# Side chains at a minibinder–dUTPase interface

The target was a dUTPase from Lactobacillaceae.

Target sequence: MLDITKMLHQIIDLELKIDDEKELMIGPETRKQTIFVDLDISLSNMAEAAGWYKVVNPREADKEDLLKSYVQSVALLLLYSAKMQWTHLVVLDDQAWQRITNAKSSTKLADLNKSYLAIKHFLSDAYFNHQQESFRHAWHLLLKMGISDWQLTPDQISSAYQAMINQY

Starting minibinder: SREADIEILVGMSADDAERVLSKAVGGNELLALDYLPIVRFLASGKRDKAREFARIYLAEAEPQIARNTLAEIRRYGRLNS

Computed backbone of the complex, before any changes:
């Protein structure tokens, strides 16, 4: 199981370090919006790396790039939860973890399209309508896609996440 | 007033700011992450930058969160006076 609490602390500490080093003057609402835009772009990069939607010029997924963009998306989602004071929505108990790991895997174009579009929909609903349960659904879908659909292991995710944190 | 609120936000001593930072980073405590840049500037002796950020903070922060932050900082002042 992923240690979400550790990962939360790591991305929060990283943001604080960068802000201090660069003396950033970003207000709290602008910061939330900037994180959301960054997350939206990161999810698009993740889809580009996974490549399932490329029916005109099909290409195999670049597993290394997928893992990197996936953990970037995870980190930004966790950071956003902290800024919204919604960290209780992202911490997993054993029951939630089992539901995610037991979810039916799919590589079908239609299923991956629906999951990706649902993530975008639920994040927008969380942002515009302050809907906590939508944010929780987006989080669980992101985990399901990574762990179940793309077969990224907890060890792969944790190692790539740590490597991303250590770059700064 | 806005100016009075700014002076409350930046009124913490560098020693108290360092103490607050060490508690915020070292545990699972939920803190108002949005005002921590003010505390970091104060701990580093950069009071002018802390004041600049306090203006930005008050312009953007959700009003109830800002009121809670101001109340929290006043409590630190009383406890350390």

All structures and binding effects here are computational predictions that would have to be confirmed by experiment.

## Helix 4 and other parts of the bundle

The first design, G27A + F53W, was predicted to bind more weakly than the starting binder, which served as the initial baseline. Binder G27 had sat in a loop, just grazing target H9, while F53 on helix 4 had rested against target M25 and I26. The variant could not be placed reliably on the target. Alanine may have restricted the loop, or tryptophan may have crowded the hydrophobic patch, but the two effects could not be separated.

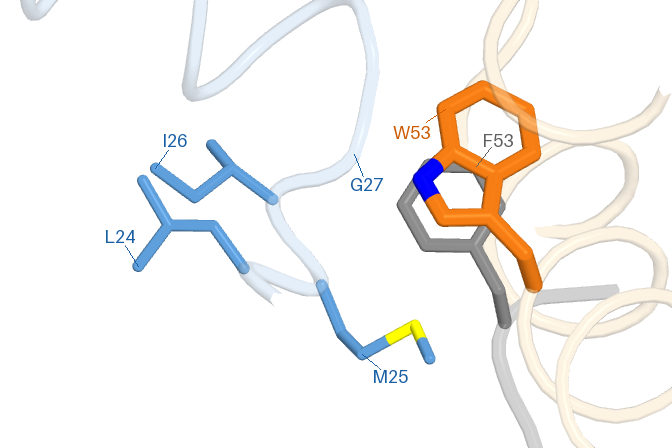
F53W near target L24, M25, I26 and G27, with the old side chain in gray, the new one in orange and target residues in blue. In every panel, a dashed line is a polar contact in that particular model; a bond that most other predictions lack is treated as absent in the text.

With R40K + Y57R, predicted binding was much weaker. R40 on binder helix 3 had lain against target L16 and D20, and Y57 on helix 4 against target P28. Again, no dependable model of the complex emerged. Lysine has less reach than arginine, and replacing tyrosine removes a ring well suited to packing on proline, so either substitution could have contributed.

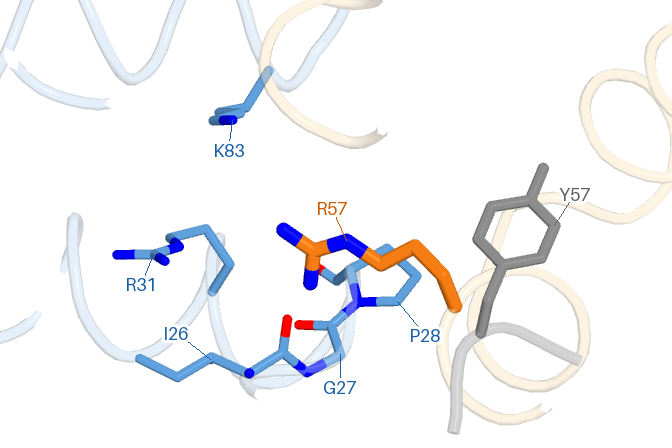
Y57R, overlaid on the earlier design's pose, near target I26, G27, P28, R31 and K83.

Y76F was predicted to bind much more tightly and became the baseline. This position on helix 5 made no consistent target contact with either ring. Elsewhere, binder D34 gained a salt bridge to target K32, R40 reached target K17 and F41 reached target D20, while F53 lost touch with target I26. Removing the hydroxyl may have altered the binder's own packing, but direct contacts did not explain the gain.

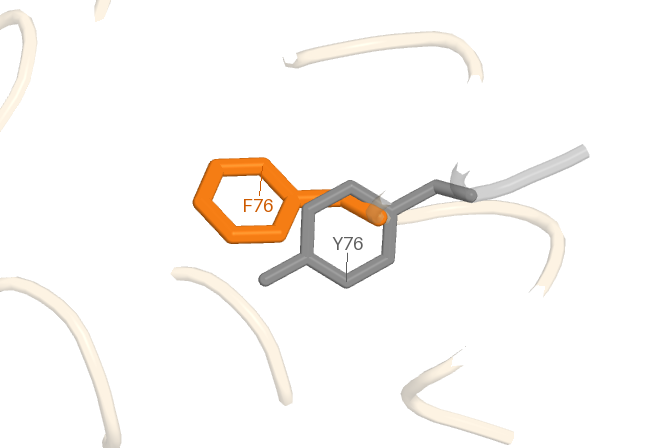
Y76F, with the old binder overlaid on the new pose and no target residue close enough to draw.

## The middle of helix 3

D34H weakened predicted binding relative to this baseline. The aspartate had touched target P28 and paired with K32, although it also lay near the like-charged E29. Histidine packed against P28, K32 and K83 and hydrogen-bonded to the K83 backbone. These contacts apparently did not make up for losing the salt bridge and other interactions, including a backbone hydrogen bond from binder V25 to target H9.

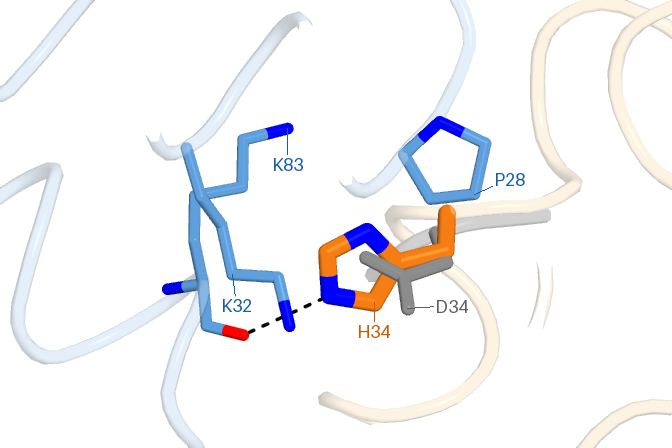
D34H beside target P28, K32 and K83.

The F41M design was expected to bind far more weakly. The binder's phenylalanine had spanned target D20, E23 and M25, whereas methionine touched only M25. The salt bridge from binder D34 to target K32 also disappeared. A broad, rigid ring probably covered this surface better than a narrow, flexible chain.

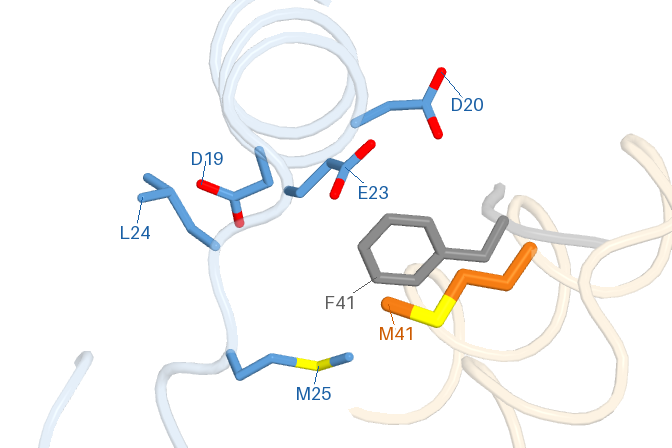
F41M beside target D19, D20, E23, L24 and M25.

For D34L, the prediction was weaker binding. Leucine packed against target K83 but gave up both P28 and the K32 salt bridge. As with histidine, binder V25, P37 and R40 lost contacts with target H9, L16 and K17, respectively. The shared pattern suggested that a larger, uncharged residue here changed how the binder sat.

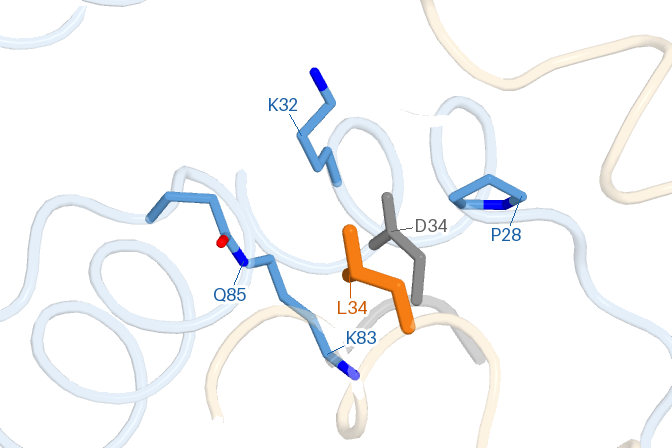
D34L among target P28, K32, K83 and Q85.

R40W was also predicted to bind more weakly. Tryptophan preserved the arginine's packing against target L16, K17 and D20, but the salt bridge to D20 became a hydrogen bond. Binder D34 also lost its hold on target P28 and K32. Arginine probably suited the site because it offered both a long stem for leucine and a positive tip for aspartate.

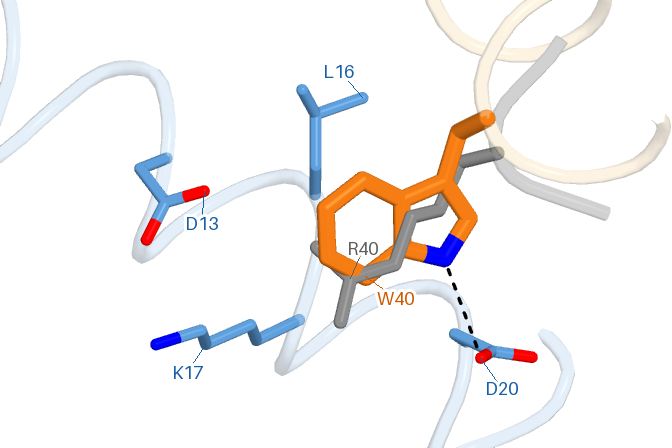
R40W beside target D13, L16, K17 and D20.

## The start of helix 3 and other interface sites

The V25T + L30E design was predicted to bind more tightly, and both substitutions were carried forward. On binder helix 2, the change to threonine removed the backbone hydrogen bond to target H9 and left no regular target contact. On helix 3, L30 had only brushed target H9, I12 and A82, whereas E30 packed against Q85 and T87 and hydrogen-bonded to T87 and the Q85 backbone.

The binder also shifted, bringing its L33 onto target I12 and L16 and giving R40 a hydrogen bond to the L16 backbone. The salt bridge from D34 to target K32 was lost, so it was evidently dispensable. This comparison alone could not assign the gain to either substitution.

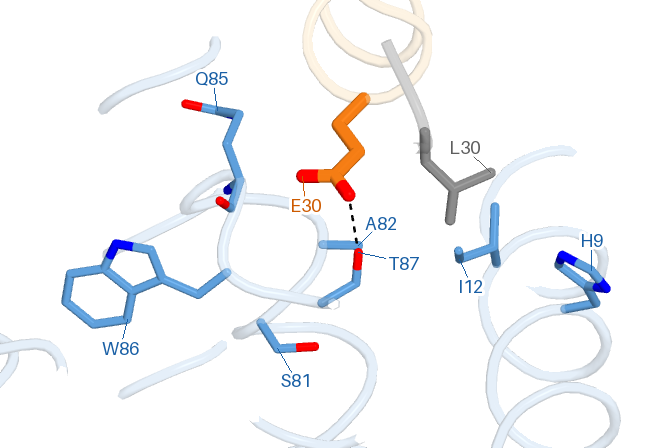
L30E near target H9, I12, A82, Q85 and T87.

A59S left predicted binding about the same and was not kept. Neither residue at this helix 4 position engaged the target steadily, which was consistent with the small change being tolerated. Binder E30 lost its hydrogen bond to the target Q85 backbone without an evident cost.

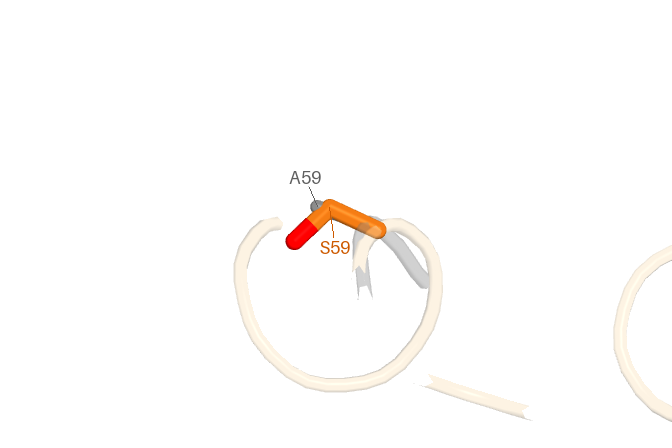
A59S, with no target residue near enough to draw.

Predicted binding became weaker with E30V. Valine touched target A82 but lost the glutamate's packing and hydrogen bonds at Q85 and T87. A new hydrogen bond from binder N28 to target Q85 and a salt bridge from R40 to target D20 apparently did not compensate. Valine may have been too short, and its branching close to the backbone is also unfavorable in helices.

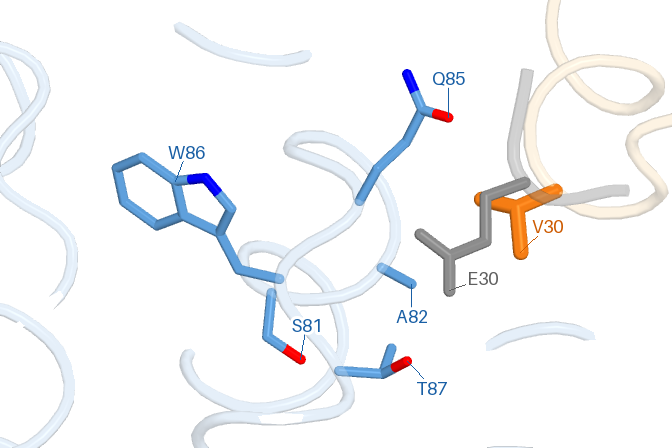
E30V near target A82, Q85 and T87.

D34P was predicted to bind much more weakly. Proline still touched target P28, and binder E30 lost its hydrogen bond to the target Q85 backbone. That same loss had been harmless with A59S, so the contacts explained little. More likely, proline disturbed helix 3, since it lacks the backbone NH needed for helical hydrogen bonding.

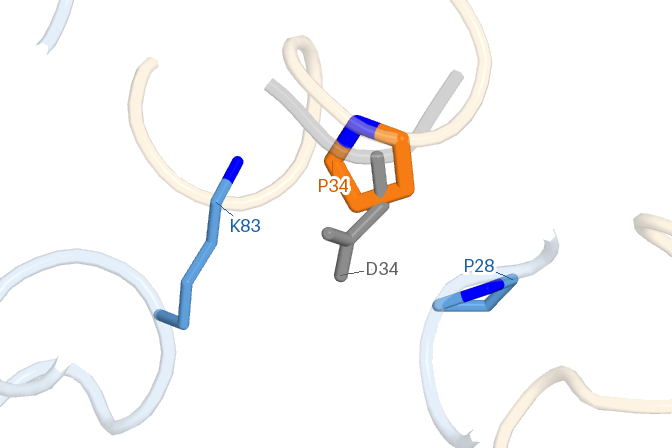
D34P beside target P28 and K83.

## The contacts around target P28 and Q85

For Y57Q + E60A, the model predicted far weaker binding. Binder Y57 had packed on target P28, while E60 had lain along G27, P28 and E29, hydrogen-bonding to T30 and to the backbones of E29 and T30. The variant had no trustworthy placement. Glutamate is well suited to accepting hydrogen bonds from exposed NH groups at the start of a helix, which alanine's side chain cannot do. However, the tyrosine ring was removed too, so neither loss could be blamed alone.

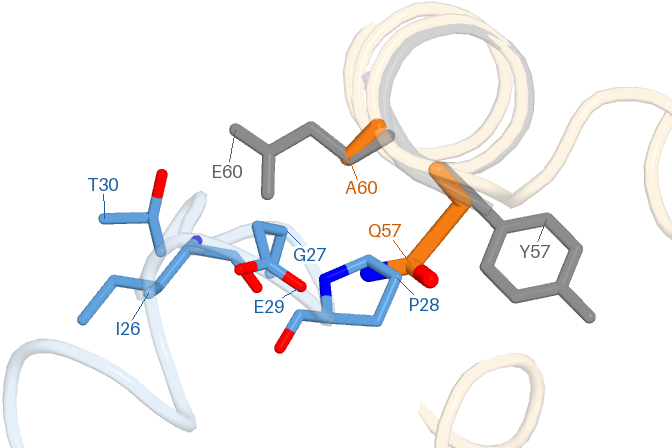
Y57Q + E60A, overlaid on the earlier design's pose, near target I26, G27, P28, E29 and T30.

E30D was expected to bind more weakly than the baseline. Aspartate retained the charge but only skimmed target A82, Q85 and T87, without the glutamate's hydrogen bonds. As with valine, insufficient reach was a plausible cause.

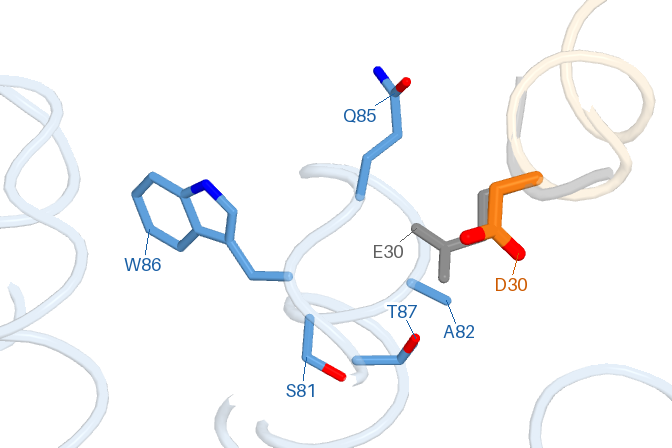
E30D near target A82, Q85 and T87.

E30L gave tighter predicted binding and became the baseline. The restored leucine packed against target A82 and Q85 in place of the glutamate's hydrogen bonds. Binder N28 hydrogen-bonded to target Q85, R40 packed on target D20 and K46 on target E23. Taken together, the variants at position 30 suggested that reach and packing mattered more than charge.

This design differed from the earlier Y76F baseline only by V25T. The threonine was therefore beneficial by itself in the predictions, even though the glutamate had supplied the conspicuous new hydrogen bonds when the two arrived together.

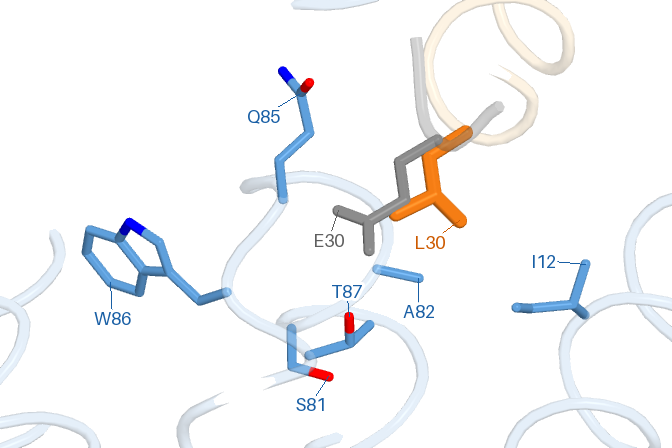
E30L near target I12, A82, Q85 and T87.

With A61V, the binder was predicted to bind much more weakly. The alanine, in the loop after helix 4, had barely reached target P28, while valine made only a glancing contact with target Q85. Such slight contacts did not explain the drop, although a branched residue may have strained the loop next to binder E60.

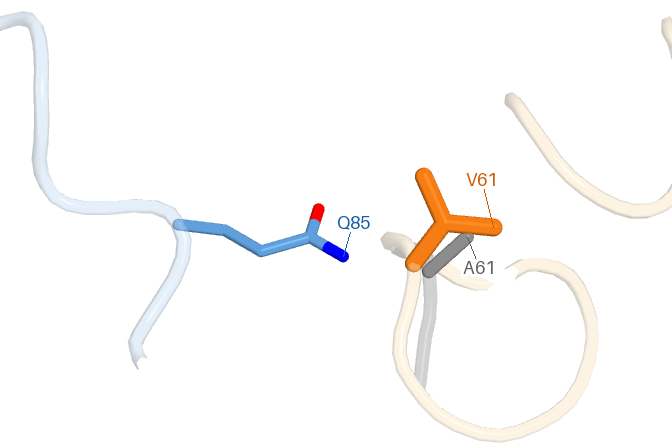
A61V near target Q85, with the old binder overlaid on the new pose.

## What the target favors

The best design overall carried V25T + Y76F, with leucine back at position 30. It had a confidently modelled interface and was predicted to bind much more tightly than the starting binder.

Final sequence: SREADIEILVGMSADDAERVLSKATGGNELLALDYLPIVRFLASGKRDKAREFARIYLAEAEPQIARNTLAEIRRFGRLNS

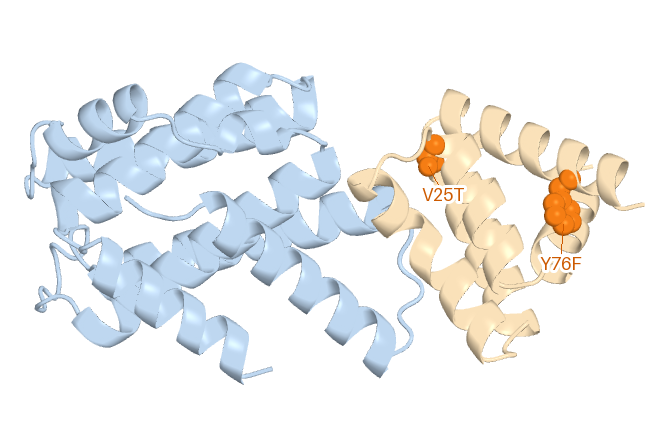
The final complex, with the target in pale blue, the binder in pale orange and side chains that differ from the start as orange spheres.

The predictions favored an interface carried by binder helices 3 and 4. On helix 3, they preferred leucine at position 30 against target A82 and Q85, aspartate at 34 beside P28, arginine at 40 between L16 and D20, and phenylalanine at 41 over E23 and M25. Away from direct contact, they favored threonine at 25 and phenylalanine at 76.

Other binder contacts appeared in the final model but were never tested individually. L33 and L36 covered target L16, F53 and I56 packed on target M25, and Y57 met target P28. E60 hydrogen-bonded to target E29 and T30, while K46 and K49 paired with target E23, and E62 with target K32.

The predictions argued against short side chains at binder position 30, against histidine, leucine and especially proline at 34, and against tryptophan at 40, methionine at 41 and valine at 61. They also disfavored all the tested pairs that replaced F53, Y57 or E60, making those residues sensible ones to preserve.